# A nanobody against a thioredoxin family protein, mutation by mutation

The target was a thioredoxin family protein from Comamonadaceae.

Target sequence: MDEGTREIGPRLWVIALCAGWCGVCRDWRPAFLATARAHPEWRFAWVDVEDEDEAMGGVDITTFPSVLIARGREALFFGAIGPSQAALERLASALENQPALLPGDAQALLERLLPEVLPRTST

Starting nanobody, numbered sequentially rather than by an antibody scheme: DVQLQESGGGLVQAGGSLRLSCAASGSIFDFYLMGWWRQAPGKEREFVARIQNGTTTYLADSVKGRFTISIDSAENTLALQMNRLKPEDTAVYYCFAVSDNDYWGQGTQVTVSS

Structure prediction before any mutation:
């Protein structure tokens, strides 16, 4: 679709929103890390929602795993995902060139995570 | 193998309406993302609208207030309601969906005459 790599836009963030007690999340983590290794052009973070309760700010994750995908500071997707590398790759790739979400809970969450949580939880 | 098939395109006068449908061969709820893109002659394919997790929608600025995207769970289809059509909406409209793969429909022609 896009000719060559887009070099003028901010990098994509792919943010896992998981909990340590969640077995599906634990089983998914290797696929998440493999995706990170396969896509050095993207940025990845693994966020434990209980460890980061303050940053979650009342946002409730009812289905695990969930992801927040952003282009730089603009949220693109927030929601549940199947626990596979292919799902993560296809979703992130499809969103990379799409318009940002309207302001709302996902954008607000991204803004709370960006300054400290994402740099510390980057993989 | 997932297949997407668009229908509902055609010729309409400016100011008119059309409703496009996209039928999926598997459950439409297996997709994380569905949407519509369009391509006018001589132009690059452009984003029109998307729906995420079956409920969260976004429309391109050029179609906001005129187009609506929705899922019909009973019919297992994605729909694009297009109102107050303009000649610049003339294009081939493609259904798009994402799960473990990207899927595209074959496209349906929409022609808006002045």
């Amino acid at each position: 679709m896009d000719e060559g790599t887009r070099e003028i836009g901010p990098r994509l963030w792919v943010i896992a929103l998981c909990a340590g007690w969640c077995g599906v999340c634990r089983d998914w983590r290797p696929a998440f890390l493999a995706t990170a290794r396969a896509h050095p052009e993207w940025r990845f973070a693994w966020v434990d929602v209980e460890d980061e309760d303050e940053a979650m700010g009342g946002v409730d994750i009812t289905t695990f795993p969930s992801v927040l995908i952003a282009r730089g500071r603009e949220a693109l997707f927030f929601g549940a995902i199947g626990p596979s590398q292919a799902a993560l790759e296809r979703l992130a790739s499809a969103l990379e060139n799409q318009p940002a979400l309207l302001p709302g809970d996902a954008q607000a969450l991204l803004e709370r995570l960006l300054p400290e949580v994402l740099p510390r939880t980057s993989t | 193998d997932v297949q997407l098939q668009e229908s509902g395109g055609g010729l309409v006068q400016a100011g008119g309406s059309l409703r496009l449908s996209c039928a999926a061969s598997g459950s439409i709820f297996d997709f994380y993302l569905m949407g519509w893109w369009r391509q006018a002659p001589g132009k690059e394919r452009e984003f029109v609208a998307r729906i995420q997790n079956g409920t969260t929608t976004y429309l391109a600025d050029s179609v906001k207030g005129r187009f609506t995207i929705s899922i019909d769970s009973a019919e297992n289809t994605l729909a694009l309601q297009m109102n107050r059509l303009k000649p610049e909406d003339t294009a081939v409209y493609y259904c798009f969906a994402v799960s473990d793969n990207d899927y595209w429909g074959q496209g349906t022609q929409v022609t808006v005459s002045s």

Every structure and binding outcome described here was predicted by computation, and none was measured.

## The CDRs and the target's helix and strand

Trial 1 combined L33V in CDR1 with R50E in CDR2, and the variant was predicted to bind far more weakly than the starting design, the first reference. Binder L33 had rested against target helix residues L91 and L95, while binder R50 had hydrogen-bonded to target Q98 and the backbone of L76 and P99. The variant had no reliable binding mode. Valine has less reach and glutamate cannot donate arginine's hydrogen bonds, so either mutation could have been responsible.

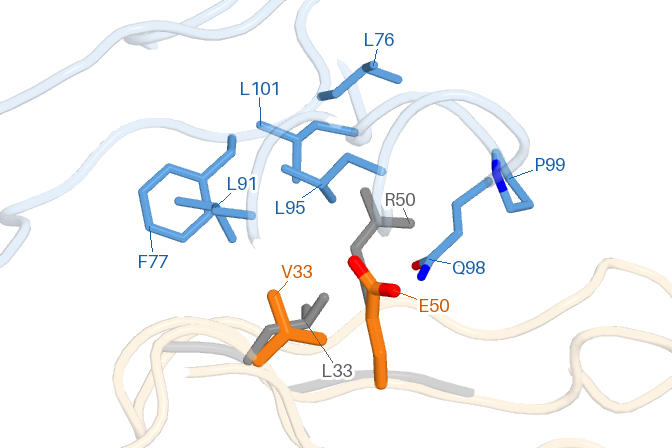
R50E and L33V overlaid on the reference pose, with old side chains gray, new ones orange and target residues, including L76, L91, L95 and Q98, blue. Throughout, dashed lines are the polar contacts of just the one model drawn; only those that persist from model to model count as bonds in the text.

Trial 2, Q52E in CDR2, was computed to be unfavorable. Both side chains lay against target F77, but the neighboring binder N53 lost its hydrogen bond to the backbone of target F78. A negative charge beside this strand may have unsettled the loop.

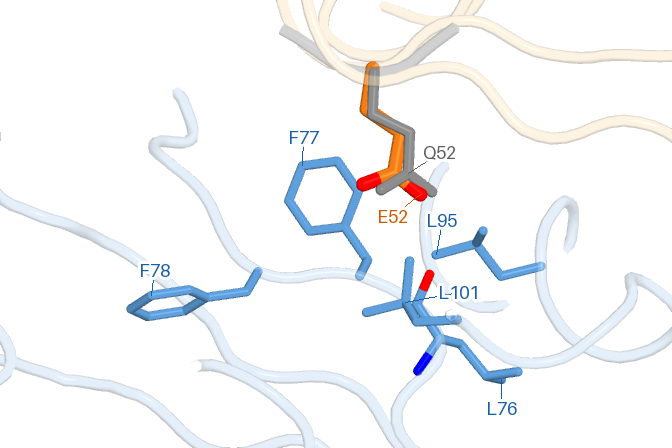
Q52E near target L76, F77 and F78.

In trial 3, the CDR3 mutations V98A and D102S gave much weaker predicted binding. Binder V98 had packed against target R90 and L91, and binder D102 had formed a salt bridge with that arginine. The variant could not be placed with confidence, perhaps because shortening both side chains left too little grip on the helix.

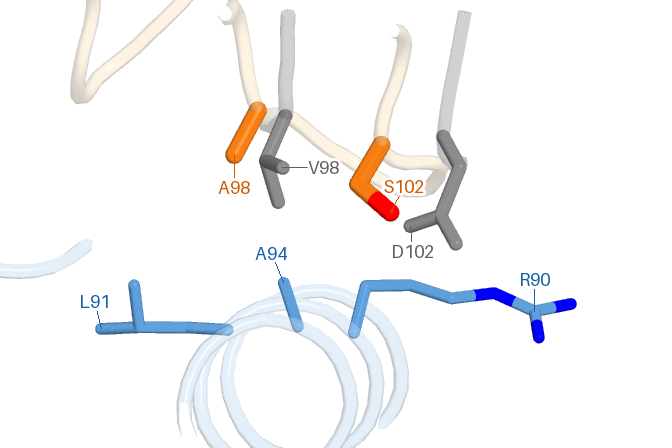
V98A and D102S beside target R90, L91 and A94.

Trial 4 introduced T56F in CDR2 and D100F in CDR3, a pair computed to be strongly unfavorable. Binder T56 had made no steady contact, whereas binder D100 had hydrogen-bonded to target S84. Phenylalanine cannot keep that bond, but without a dependable model its loss could not be separated from the effect of added bulk.

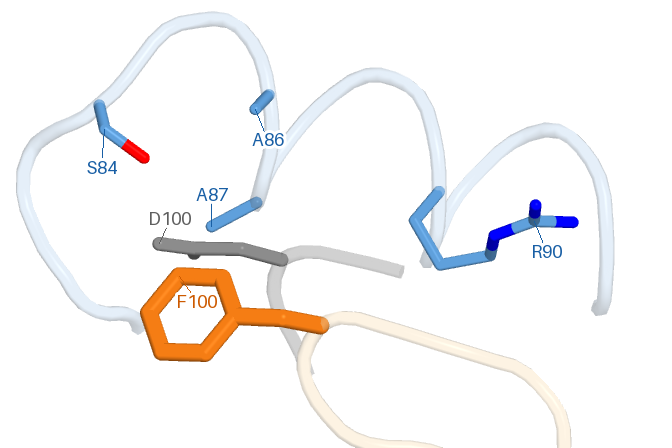
D100F beside target S84, A86 and A87.

With Y32W in CDR1, trial 5 was predicted to bind far more weakly. Binder Y32 had nestled among target F77, I81, A87 and L91 and hydrogen-bonded to the backbone of G82. No convincing complex emerged with tryptophan, whose larger ring probably could not reproduce both the fit and the bond.

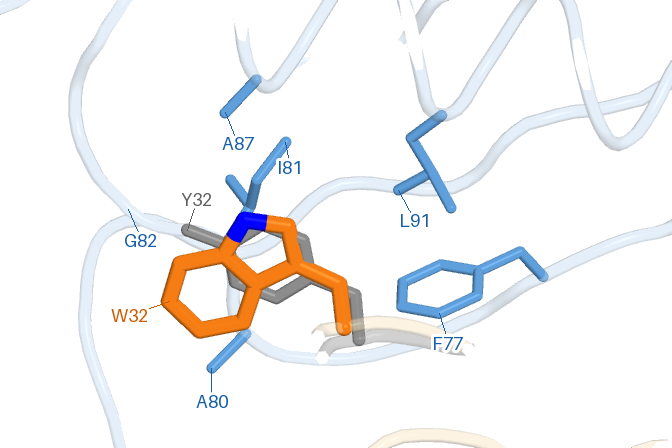
Y32W among target F77, I81, G82 and A87.

Trial 6 paired R50H in CDR2 with D102E in CDR3 and was computed to be favorable, so both mutations entered the reference. Binder H50 kept the hydrogen bond to target Q98 but gave up arginine's backbone bonds, and E102 only grazed target R90, the former salt-bridge partner. Binder F96 also left target A94.

The gains lay elsewhere: binder Q52 bonded to the backbone of target F78, binder N53 moved its bond from target F78 to A80, and binder Y58 reached target A100. CDR2 may have settled better along the strand, though neither mutation could be credited alone.

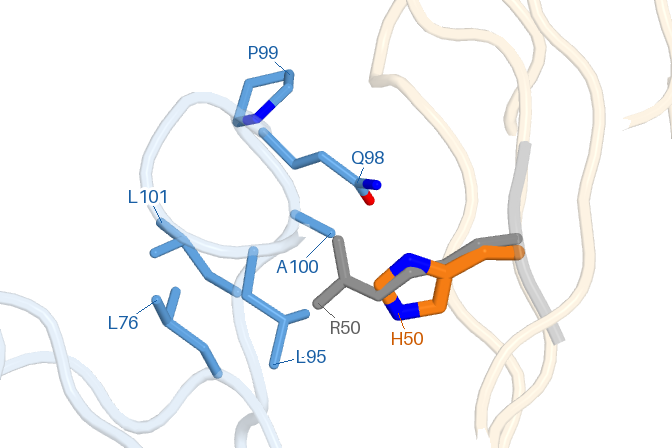
R50H near target L76, Q98 and P99.

## Binder positions 32 and 52 along the strand

Trial 7, Y32K in CDR1 with S99N in CDR3, was predicted to bind much more weakly than the new reference. Binder Y32 had contacted target I81, G82 and A87, while S99 had only brushed the target helix. The variant found no trustworthy pose. Losing the aromatic ring seemed the likelier cause, although this was not isolated.

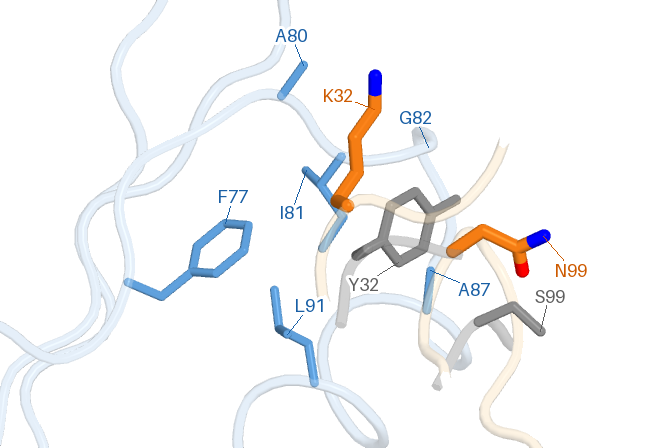
The Y32K and S99N variant, with target I81, G82 and A87.

Trial 8 made Q52E alongside binder H50 and was computed to be strongly unfavorable. Here glutamine had hydrogen-bonded to the backbone of target L76 and F78, and the variant lacked a reliable pose. Glutamate has no amide hydrogen to offer a backbone carbonyl, which plausibly explained the cost.

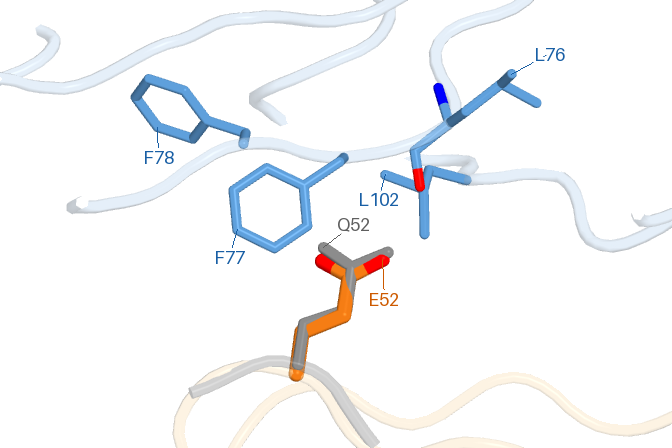
Q52E overlaid on the reference pose beside target L76, F77 and F78.

In trial 9, Y32H and Q52V together weakened predicted binding greatly, leaving no well-defined complex. Binder Y32 and Q52 had both bonded to the target backbone. Histidine may have been too short to reach target G82, and valine's side chain cannot hydrogen-bond at all.

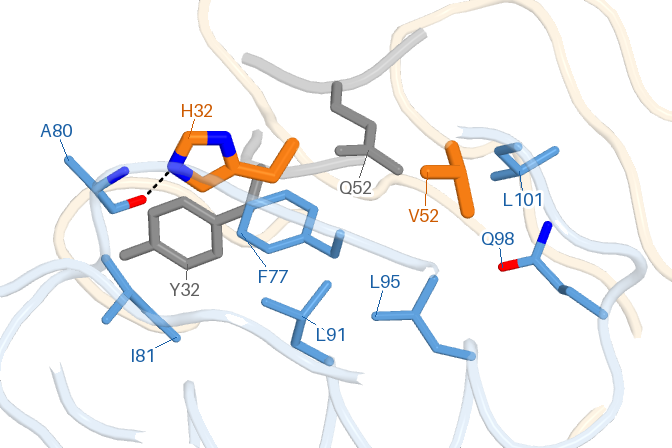
Y32H and Q52V with target F77, A80 and I81.

Trial 10 combined Y32K with V98Q in CDR3 and was computed to be unfavorable. The nanobody adopted a different pose. Binder position 32 left the target loop around G82 and barely reached T62 and T63, while binder position 98 exchanged target R90 and L91 for W21 and F64, bonding to the latter's backbone. These new contacts apparently did not make up for those abandoned.

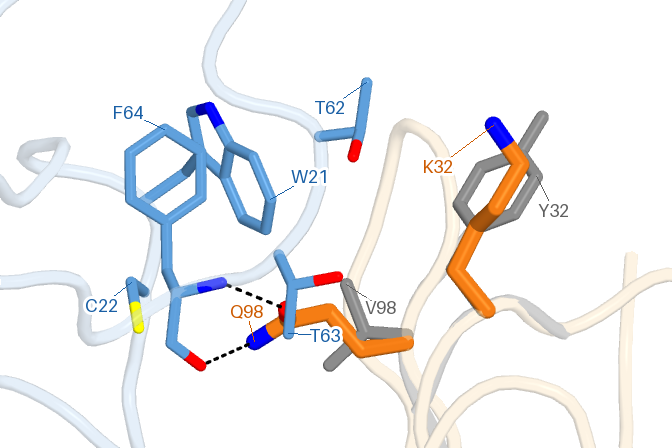
Y32K and V98Q near target W21, T62, T63 and F64, with the old binder overlaid on the new pose.

## CDR2, CDR3 and the flanking target loops

Trial 11, Y58V in CDR2, was predicted to bind more tightly and became the reference. Tyrosine had spread across target A100, L101 and L102, whereas valine touched only A100. The contacts did not explain the gain, though a compact side chain may have been easier to accommodate beside this loop.

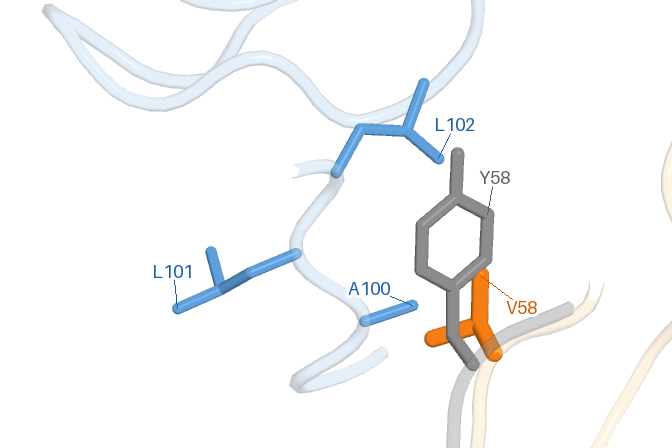
Y58V beside target A100, L101 and L102.

Trial 12 placed Q52E in this V58 background, where it was computed to be highly unfavorable. Binder Q52 had bonded to the backbone of target L76 and leaned on F77 and L102. As in trial 8, no credible pose remained, again consistent with the loss of a hydrogen-bond donor.

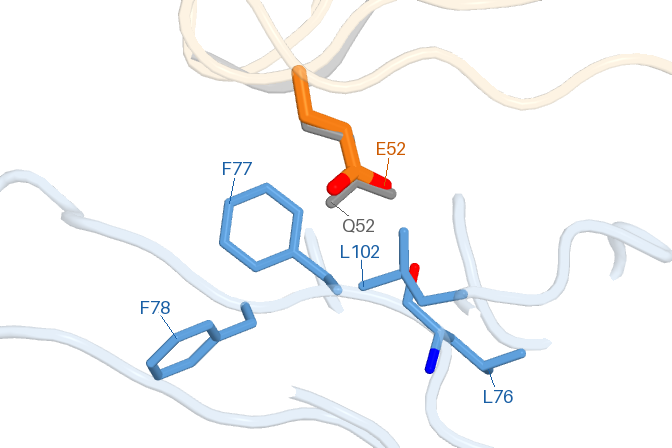
Q52E overlaid on the reference pose near target L76, F77 and L102.

For trial 13, D100Y in CDR3, the prediction was weaker binding. Aspartate had hydrogen-bonded to target S84 and touched A86, while tyrosine lay against S84 and A87 without the bond. A small polar group seemed to suit the start of this helix better than a ring, in keeping with trial 4.

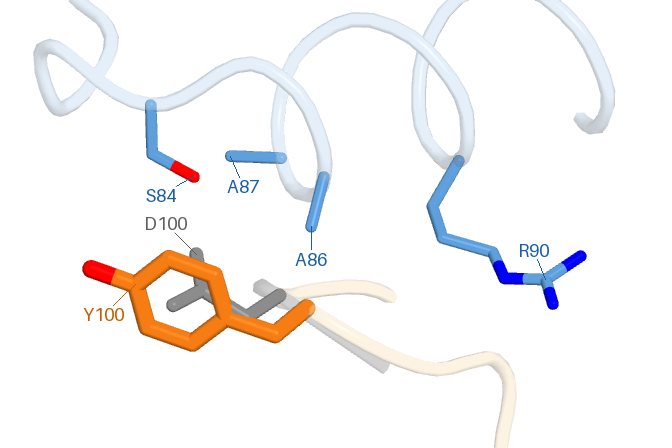
D100Y beside target S84, A86 and A87.

## The surface around target F77, L95 and Q98

Trial 14 joined L33E in CDR1 to T56I in CDR2 and was computed to be strongly unfavorable. Binder L33 had covered target F77, L91 and L95, while binder T56 had scarcely met target L102. The variant could not be positioned reliably. A charge on that hydrophobic patch was the more plausible cause, though T56I was not tested alone.

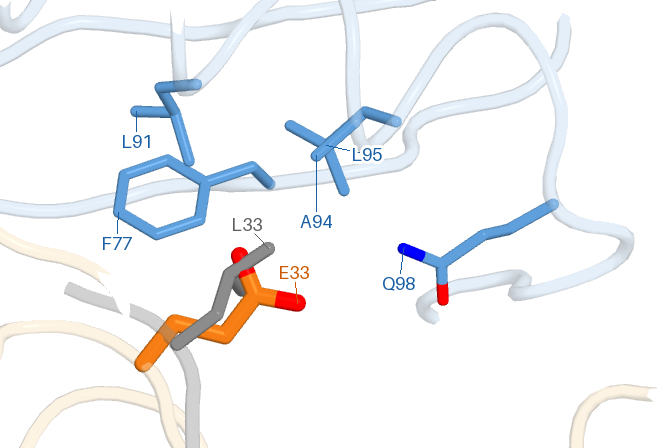
L33E overlaid on the reference pose against target F77, L91 and L95.

Trial 15 combined H50R and Q52E in CDR2, and this variant was predicted to bind more tightly, becoming the reference. The restored arginine kept the bond to target Q98 and regained both the backbone bonds to L76 and P99 and the packing against L95 and Q98. Binder E52 stayed on target F77 without glutamine's backbone bond. Binder V58 shifted from target A100 to L101, and binder F47 also left A100.

Arginine may have made glutamate tolerable by taking over the bond to target L76 and offsetting the charge. Yet Q52E had been unfavorable beside R50 in trial 2, if less severely than beside H50. Glutamate itself was therefore never shown to help.

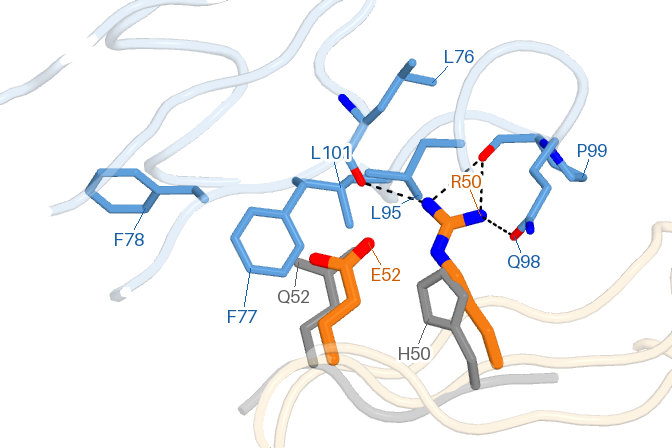
H50R and Q52E with target L76, F77, Q98 and P99.

Trial 16, R50K in CDR2 with F96D at the base of CDR3, was predicted to bind far more weakly. Lysine kept the bonds to target L76 and Q98 but lost the bond to P99 and the packing against L95 and Q98. Binder F96 had only skimmed target Q98, and D96 made no lasting contact. Lysine probably replaced arginine's broad, flat head poorly, but the aspartate could also have disturbed the nanobody itself.

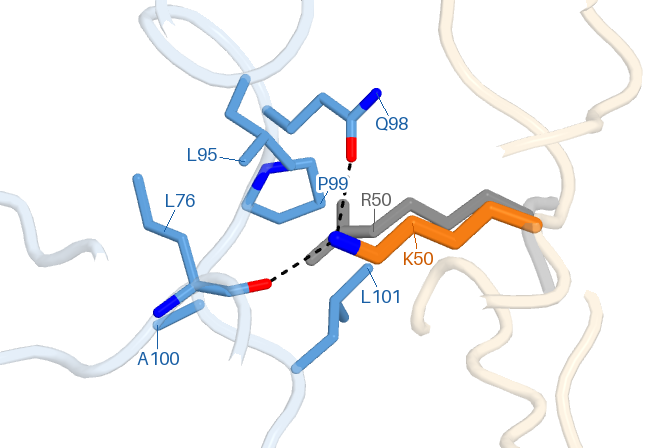
R50K near target L76, L95, Q98 and P99.

## The whole interface

The best design came from trial 15 and was predicted to bind far more tightly than the start. It carried Q52E, Y58V and D102E, with position 50 back to arginine.

Final sequence: DVQLQESGGGLVQAGGSLRLSCAASGSIFDFYLMGWWRQAPGKEREFVARIENGTTTVLADSVKGRFTISIDSAENTLALQMNRLKPEDTAVYYCFAVSDNEYWGQGTQVTVSS

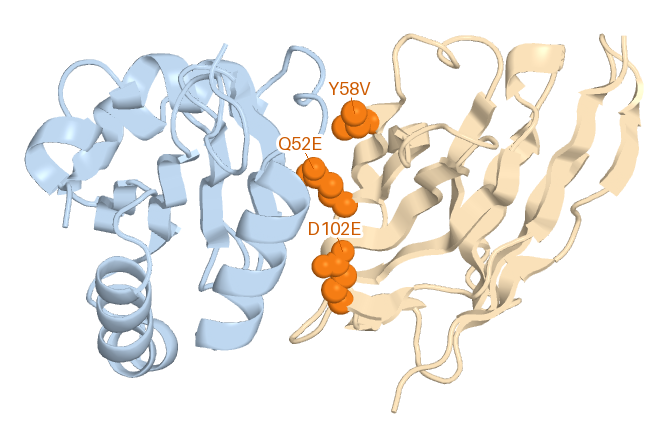
The final complex, with the target pale blue, the binder pale orange and the Q52E, Y58V and D102E side chains as orange spheres.

The predictions favored a binder that covered the target's hydrophobic strand and helix while hydrogen-bonding to nearby backbone. In CDR1, that meant tyrosine at 32, reaching target G82, and leucine at 33, against target F77, L91 and L95. In CDR2, the best combination had R50 bonding to target L76, Q98 and P99, N53 bonding to target A80, and a compact valine at 58. Framework W37 and F47 supported the target loop around Q98. In CDR3, V98 lay against target R90 and the small, polar D100 bonded to target S84, whereas the salt bridge from binder position 102 appeared dispensable.

The predictions disfavored tryptophan at binder position 32, an aromatic ring at 100, and glutamate at 52, especially without arginine at 50. On the less certain evidence of paired mutations, they also argued against histidine or lysine at 32, smaller or more polar residues at 33 and 98, and glutamate or lysine at 50.